How does a binder grip a surface that combines a proline-rich loop, an acidic pair of side chains and a mostly nonpolar stretch of helix? That is the problem posed by this site on an AlpA family phage regulatory protein from a Rhodocyclaceae bacterium. The binder is a nanobody, numbered sequentially along its chain. Every structure and outcome here is a prediction, with no laboratory measurement behind it.

Target sequence: MKTKKQETAPPSAQPKSLRPRQVAELLGIGLSTVWVWAKRPGFPPARKIGPQVTVWDRDEVIAWRDAQVQQ

Starting nanobody: QVKLEESGGGSVQTGGSLRLTCAASGRTSILKVVGWFRQAPGKEREFVSGIDRNGDILGYADSVKGRFTISRDNAKNTVDLQMNSLKPEDTAIYYCAASLYYRGPGDEKYYLYWGQGTQVTVSS

Co-folded model of the target and the binder:
């Protein structure tokens, strides 16, 4: 049995991971506010990719932001 | 705006079958996951099953494995839950819910859109 190589999408089609400060910059909020909003229902799930390294998916943060504007 | 509408609920005897349908309308292209949840009287709402836009089934609650089947029709923007071999403990309000995220499909807090629910009653 052979281990199959994982295919990766082209860089322009791949979601990018955002660190907390990048989420803050994208949403126009303070860093501490990112952590407050992360506890609220509906905010995109965070993912730990290493010890003390927490990221969010850029496209999910954008989708969440756009959903808030619709009211 | 996204709207979810459940249909197909009702009353059946133990051993019977029902098919629930969740119809999505509006800006459905943003939806990544559709899930079914249920809430029995006096209990917390629980995840039943989910399916993503690619048709990948995101699991079944242990209590329904082998009896329930989730499926989707992208042309109709519907997600169905086929419920076979129904038991009295399946009695609940069943909710269709949709998420903008692929991760966390069993956690109801990540579902932004919810239907009104449809009652399923299974009698002895």
């Amino acid at each position: 049995m052979k281990t199959k190589k994982q295919e990766t999408a082209p860089p322009s089609a791949q979601p990018k991971s955002l660190r907390p400060r990048q989420v803050a910059e994208l949403l126009g909020i303070g860093l501490s506010t990112v952590w407050v909003w992360a506890k609220r229902p509906g905010f995109p799930p965070a993912r730990k990719i290493g010890p003390q390294v927490t990221v969010w998916d850029r496209d999910e943060v954008i989708a969440w932001r756009d959903a808030q504007v619709q009211q | 705006q996204v709207k979810l509408e459940e249909s197909g609920g009702g009353s059946v005897q133990t051993g019977g079958s029902l098919r629930l349908t969740c119809a999505a309308s509006g800006r459905t292209s943003i939806l990544k996951v559709v899930g079914w949840f249920r809430q029995a009287p006096g209990k917390e709402r629980e995840f039943v099953s989910g399916i993503d836009r690619n048709g990948d089934i995101l699991g079944y609650a242990d209590s329904v494995k082998g009896r329930f089947t989730i499926s989707r029709d992208n042309a109709k923007n519907t997600v169905d839950l086929q419920m076979n071999s129904l038991k009295p403990e399946d009695t609940a309000i069943y909710y269709c819910a949709a998420s903008l995220y692929y991760r966390g499909p069993g956690d109801e807090k990540y579902y932004l859109y919810w239907g009104q629910g449809t009652q399923v009653t299974v009698s002895s």

The target's loop comprises P41, G42, F43, P44 and P45, and its helical patch D59, E60, I62, A63, W64, D66, A67 and Q68. The starting nanobody meets the site through CDR3. Each candidate is made from the baseline, the best design so far, and compared with it.

## Candidate 1

What does Y101->H + K109->R do? Binder residues Y101 and K109 both hydrogen-bond to the backbone of the target's G42, and Y101 also lies against G42 through P45 and E60.

The pair comes out ahead in the prediction and becomes the baseline. In a shifted pose, H101 hydrogen-bonds to the target backbone at P41 and F43 and touches P45, while R109 rests on P41. The binder's I30 and K32 now reach the target's E60, though Y110 leaves P45. Histidine's compact polar ring may suit the exposed backbone, but neither edit is tested alone.

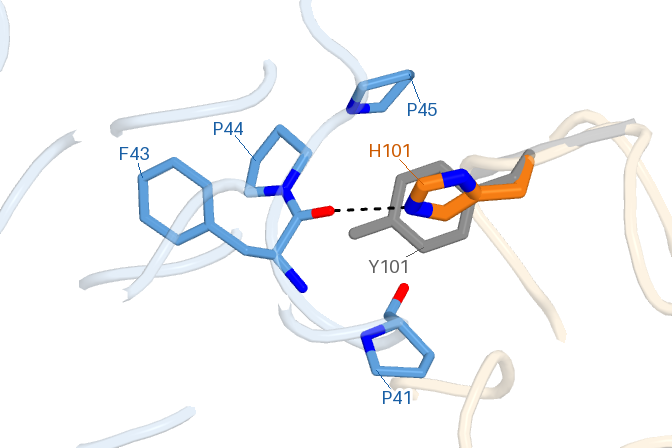
Y101->H near target P41, F43, P44 and P45, with the old binder laid onto the new pose (old side chain gray, new orange, target blue). In every panel, a dashed line is a polar contact in that particular model; a bond that most other predictions lack is treated as absent in the text.

## Candidate 2

How does R109->K + L112->A fare? R109 touches the target's P41, and L112 sits against its W64 and A67.

This candidate comes out far behind in the prediction, with no reliable placement on the target. Alanine may cover too little of the helix, although the return to lysine could also contribute.

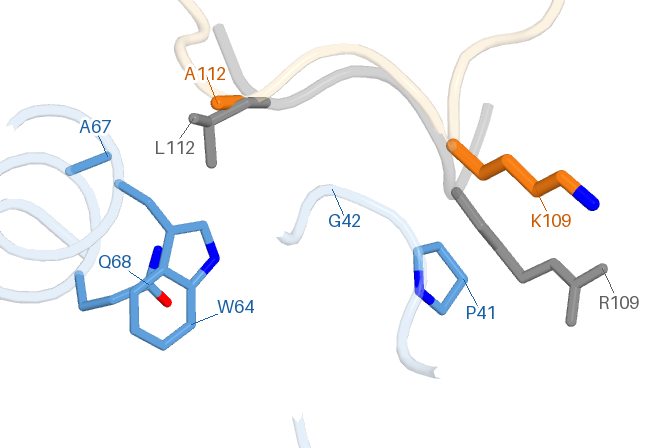
R109->K + L112->A beside target P41, G42, W64, A67 and Q68.

## Candidate 3

What about L112->T, which puts a small polar residue where leucine meets the target's W64 and A67?

The prediction leaves it far behind and settles on no clear pose. In this baseline, the arrangement seems to depend on leucine's contact with the helix.

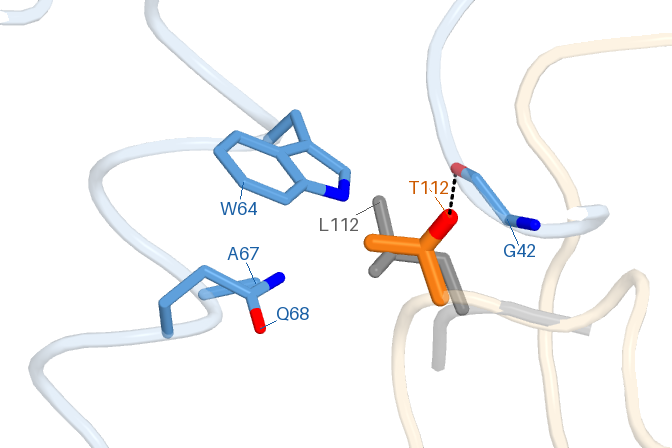
L112->T with target G42, W64, A67 and Q68.

## Candidate 4

Where does K32->T + Y113->F lead? K32, in CDR1, forms a salt bridge with the target's E60 and lies near its like-charged R47. Y113, in CDR3, only grazes the target's A63 and A67.

Together they come out behind in the prediction. T32 makes no lasting contact, and F113 grazes the same alanines. Losing the salt bridge is a plausible cost, though this candidate alone cannot separate the edits.

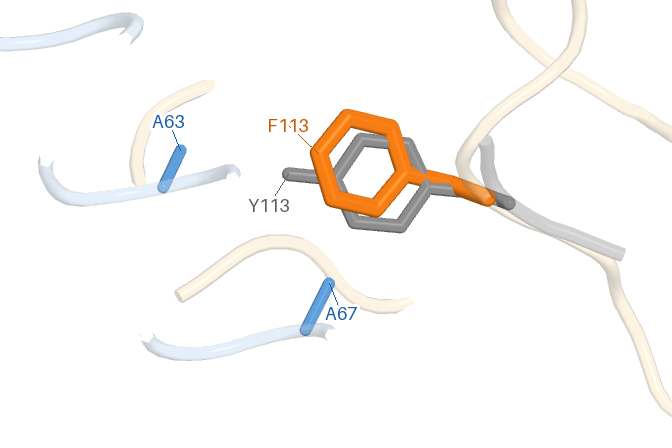
Y113->F beside target A63 and A67.

## Candidate 5

What follows from I30->S + N54->D? I30, in CDR1, leans on the target's D59 and E60, while N54, in CDR2, has no consistent partner.

The result falls far behind in the prediction, and its pose is uncertain. Serine offers less packing surface, and aspartate adds negative charge to a binder approaching an acidic patch. Either could matter.

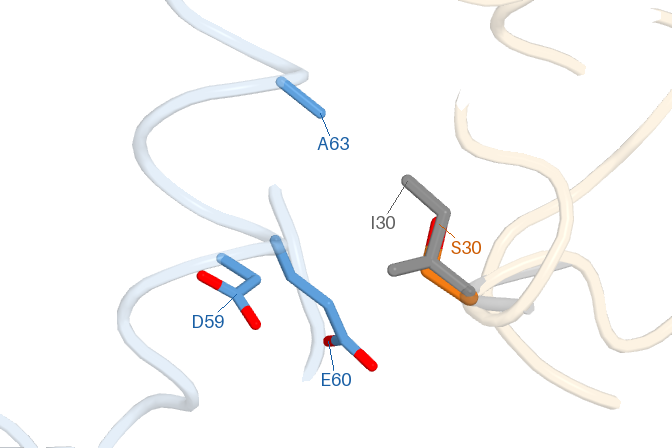
I30->S laid onto the earlier pose, near target D59, E60 and A63.

## Candidate 6

How does the site respond to H101->F? The histidine hydrogen-bonds to the target backbone at P41 and F43 and touches P45.

Phenylalanine comes out far behind in the prediction, without a dependable pose. Its ring has no nitrogen to make those hydrogen bonds, which probably help position CDR3.

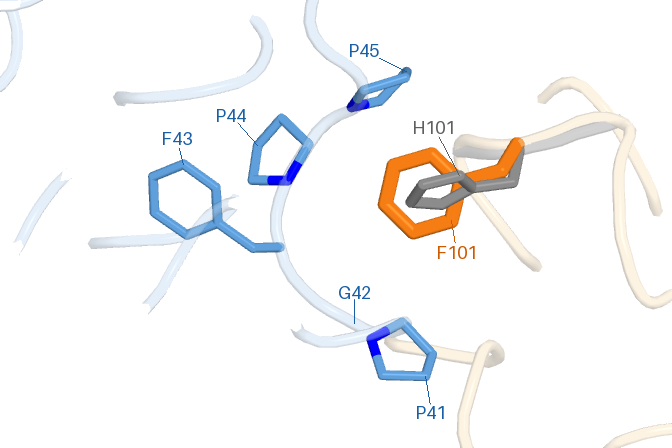
H101->F laid onto the earlier pose, along target P41 through P45.

## Candidate 7

What happens when L112->F brings an aromatic ring to leucine's place against the target's W64 and A67?

It lands far behind in the prediction, and no convincing complex emerges. Both residues are nonpolar, so the ring's size or shape is the likelier difficulty.

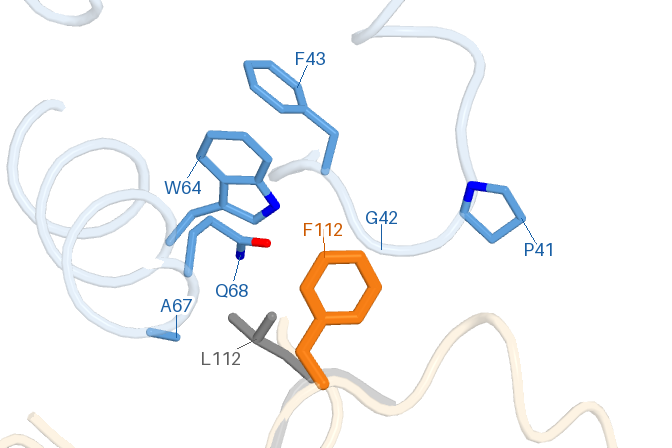
L112->F laid onto the earlier pose, with target P41, G42, F43, W64, A67 and Q68.

## Candidate 8

What does Y113->F do alone? The tyrosine makes only glancing contact with the target's A63 and A67.

This edit comes out far ahead in the prediction and joins the baseline. F113 touches the alanines just as lightly, so the contacts do not explain the gain. Perhaps a hydroxyl is unfavorable beside this nonpolar patch. The result also points to K32->T as the liability in candidate 4.

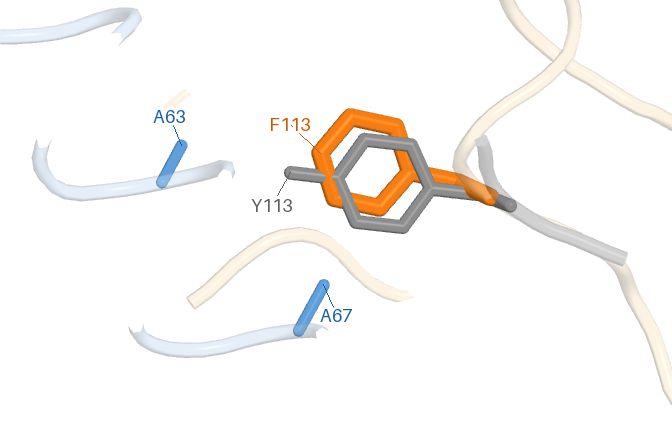
Y113->F with target A63 and A67.

## Candidate 9

How does K32->Y + Y110->R compare? K32 pairs with the target's E60, and Y110, in CDR3, rests on its P41.

In the prediction it comes out far behind, with no well-defined pose. Tyrosine cannot keep the salt bridge, and arginine gives up a ring that suits proline. Each edit's share is unknown.

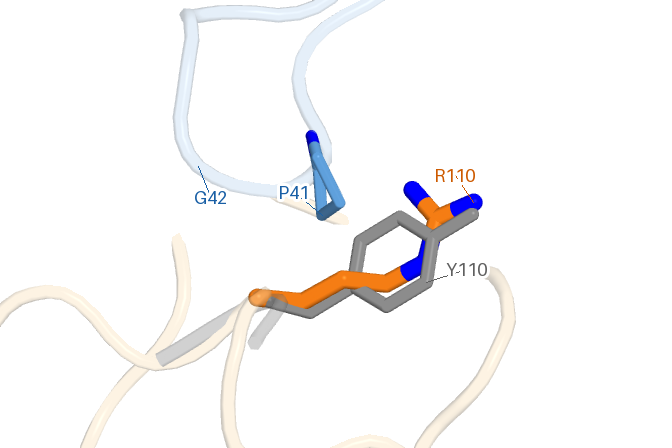
Y110->R near target P41 and G42.

## Candidate 10

What comes of H101->Y + L112->A? H101 engages the target's loop at P41, F43 and P45, while L112 covers its W64 and A67.

The combination ends up far behind in the prediction and adopts a different pose. Y101 hydrogen-bonds to the target's G42 backbone and touches P44 and E60, while A112 merely brushes G42. Changing the loop and helix contacts together probably removes support for the baseline's orientation.

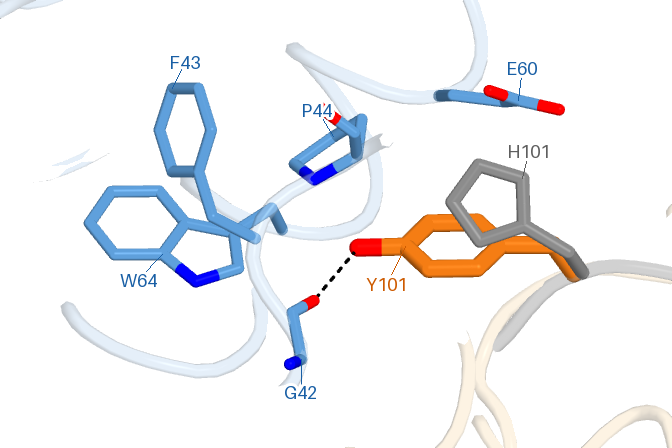
H101->Y with the old binder laid onto the new pose, near target G42, F43, P44, E60 and W64.

## Candidate 11

How does L112->F behave with F113 next door? The leucine still lies against the target's W64 and A67.

Again it comes out far behind in the prediction. Yet F112 keeps both partners and adds the target's Q68, while the binder's I30 gains D59 and F113 settles onto A63 and A67. These contacts do not account for the loss, a reminder that more contact need not mean a better fit.

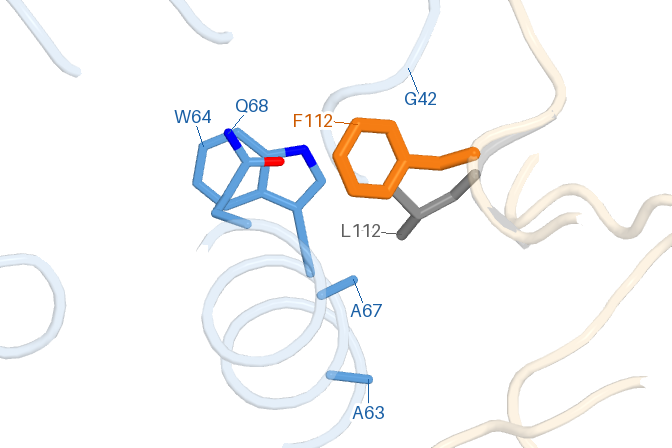
L112->F among target G42, A63, W64, A67 and Q68.

## Candidate 12

What if L112->R places a long, charged side chain where leucine touches the target's W64 and A67?

Arginine finishes far behind in the prediction, leaving the pose unresolved. It can stack on tryptophan in other settings, but here its length and charge may be hard to accommodate.

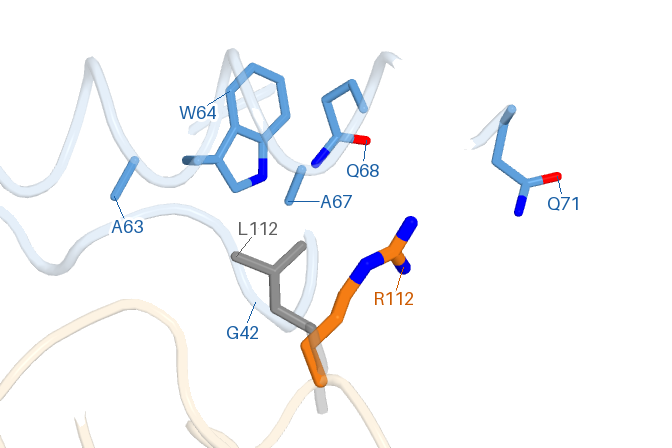
L112->R with target G42, A63, W64, A67, Q68 and Q71.

## Candidate 13

What is the effect of Y110->E + L112->I? Y110 contacts the target's P41, and L112 its W64 and A67.

The prediction puts this pair behind. Both new residues keep those partners and reach the target's G42, E110 by a hydrogen bond to its backbone and I112 by packing. However, the binder's H101 loses its hydrogen bond to P41, and R109 loses a backbone hydrogen bond that it makes with G42 in the baseline. These losses may outweigh the gains.

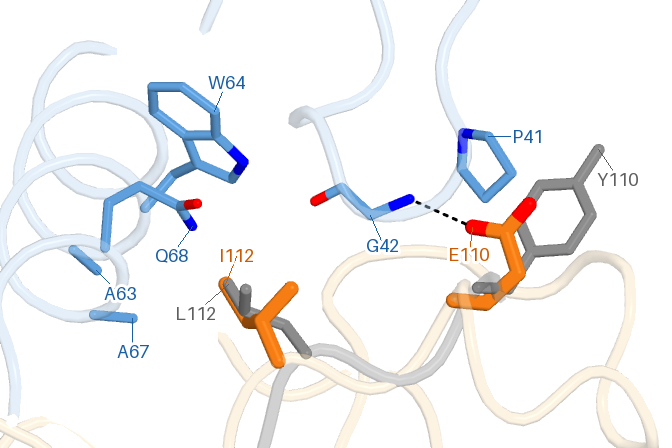
Y110->E + L112->I beside target P41, G42, A63, W64, A67 and Q68.

## Candidate 14

How does tyrosine do in leucine's spot on the target's W64 and A67, through L112->Y?

It comes out far behind in the prediction and cannot be placed with confidence. Taken with phenylalanine and arginine, this suggests that large side chains fit poorly here.

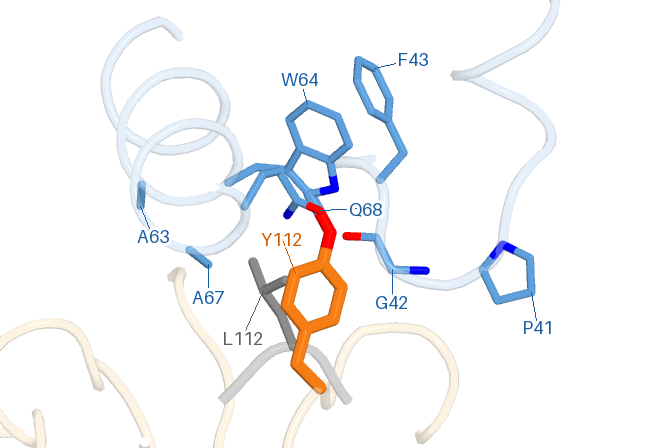
L112->Y with target P41, G42, F43, A63, W64, A67 and Q68.

## Candidate 15

What changes when Y110->F removes the hydroxyl from the ring lying on the target's P41?

The candidate comes out about level in the prediction, so the baseline keeps Y110. F110 touches the same proline, suggesting that the hydroxyl contributes little.

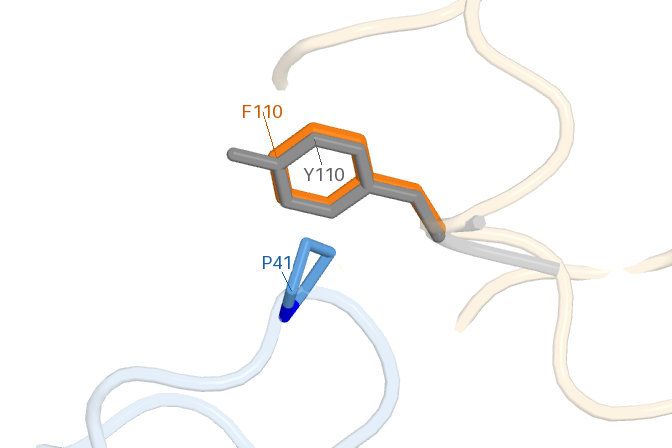
Y110->F beside target P41.

## Candidate 16

What does H101->W bring? The histidine sits on the target's P45 and hydrogen-bonds to the backbone of P41 and F43.

Tryptophan trails far behind in the prediction, with no trustworthy pose. It has a ring NH, but its larger frame probably cannot reproduce histidine's hydrogen-bond geometry.

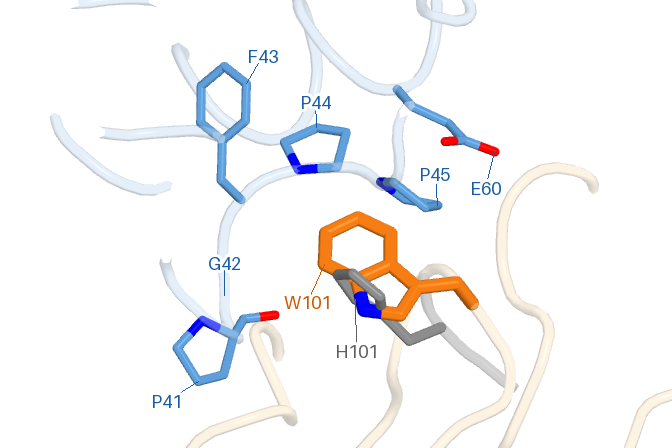
H101->W laid onto the earlier pose, near target P41 through P45 and E60.

## Candidate 17

How does L112->T fare in a baseline carrying F113? The leucine it replaces contacts the target's W64 and A67.

This time threonine comes out ahead in the prediction, and the edit is kept. T112 stays against W64 and hydrogen-bonds to the target's G42 backbone. The binder's F113 now packs against A63 and A67, and I30 gains D59. Only position 113 distinguishes this design from candidate 3, so phenylalanine may supply helix packing that lets its smaller neighbor take a polar role.

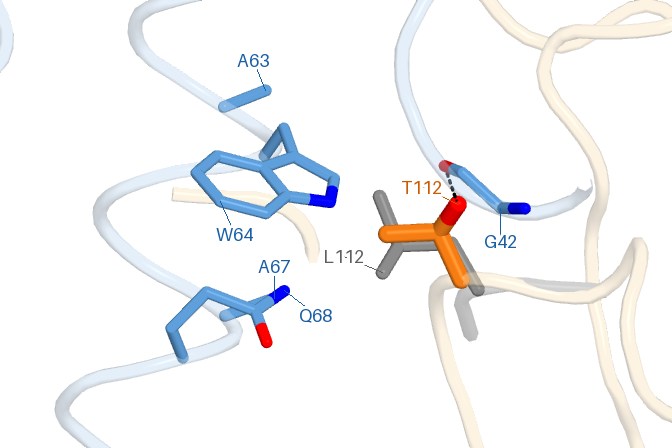
L112->T among target G42, A63, W64, A67 and Q68.

## Candidate 18

Where does I30->T + F113->L stand? I30 lies against the target's D59 and E60, and F113 against its A63 and A67.

These edits come out far behind in the prediction. T30 keeps its partners and adds A63, but L113 only skims A67, and the binder's L100 trades the target's E60 for W64. Poorer coverage of the alanines is a plausible cause, though neither edit is isolated.

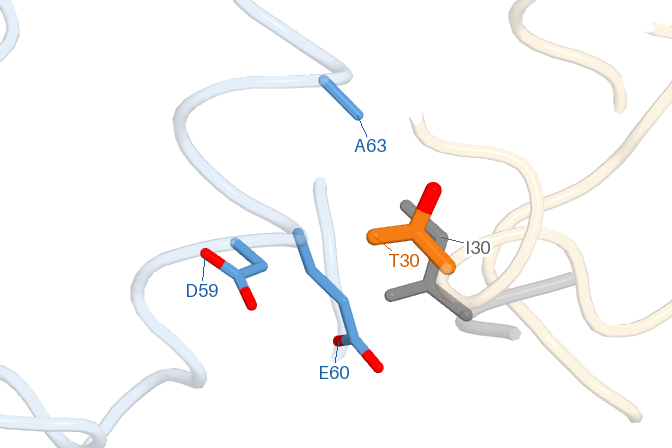
I30->T near target D59, E60 and A63.

## Candidate 19

What happens when Y110->I exchanges the ring on the target's P41 for a branched side chain?

Isoleucine comes out behind in the prediction, making only faint contact with the target's P41 and G42. Since phenylalanine holds level here, a flat aromatic face seems to suit the proline better than nonpolar bulk alone.

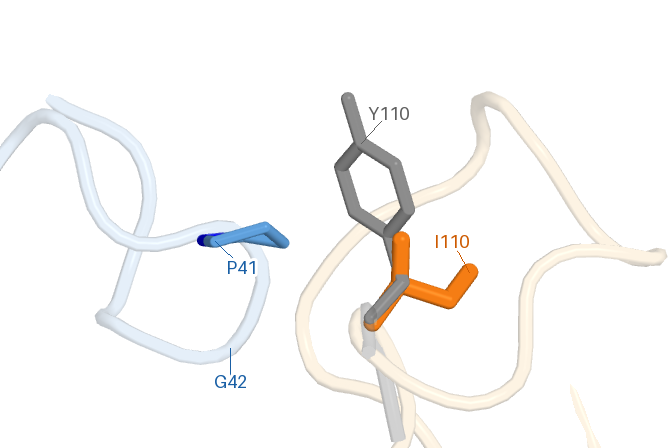
Y110->I beside target P41 and G42.

## The resulting design

The best design is candidate 17, which carries Y101->H + K109->R + L112->T + Y113->F. It comes out far ahead of the starting nanobody in the prediction, with a confidently modelled interface.

Final sequence: QVKLEESGGGSVQTGGSLRLTCAASGRTSILKVVGWFRQAPGKEREFVSGIDRNGDILGYADSVKGRFTISRDNAKNTVDLQMNSLKPEDTAIYYCAASLHYRGPGDERYYTFWGQGTQVTVSS

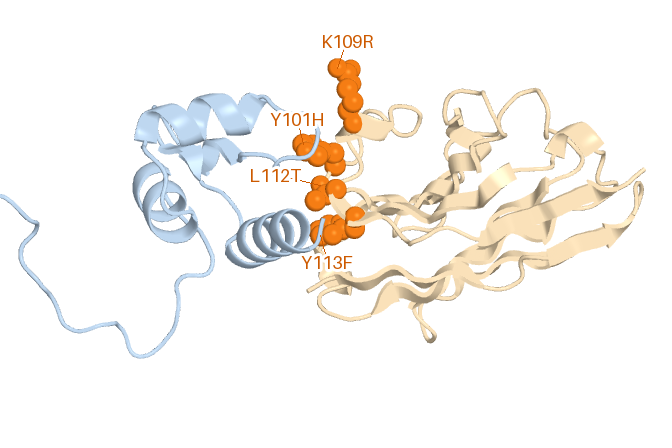
The whole final complex, with the target pale blue, the binder pale orange and the side chains that differ from the start as orange spheres.

## What does this target want from a binder?

Along the target's loop, the predictions favor hydrogen bonds to the backbone: from the binder's H101 to P41 and F43, and from T112 and the backbone of R109 to G42. They also favor an aromatic ring at binder position 110 against P41, whether tyrosine or phenylalanine.

On the target's helix, they favor phenylalanine at binder position 113 over A63 and A67, and a modestly sized residue at 112 beside W64. Leucine is preferred there next to Y113, and threonine next to F113, so a rejected edit can deserve another look once its neighbor changes.

At the target's acidic pair, the favored design places the binder's K32 in a salt bridge with E60 and I30 against D59 and E60. The binder's R27 pairs with D59, and L100 spans P44 and E60, though no edit tests either.

The predictions argue against larger aromatic rings at binder position 101, bulky side chains at 112, isoleucine at 110 and loss of the positive charge at 32. Shrinking I30 or F113 also looks unfavorable, but that evidence comes only from paired edits.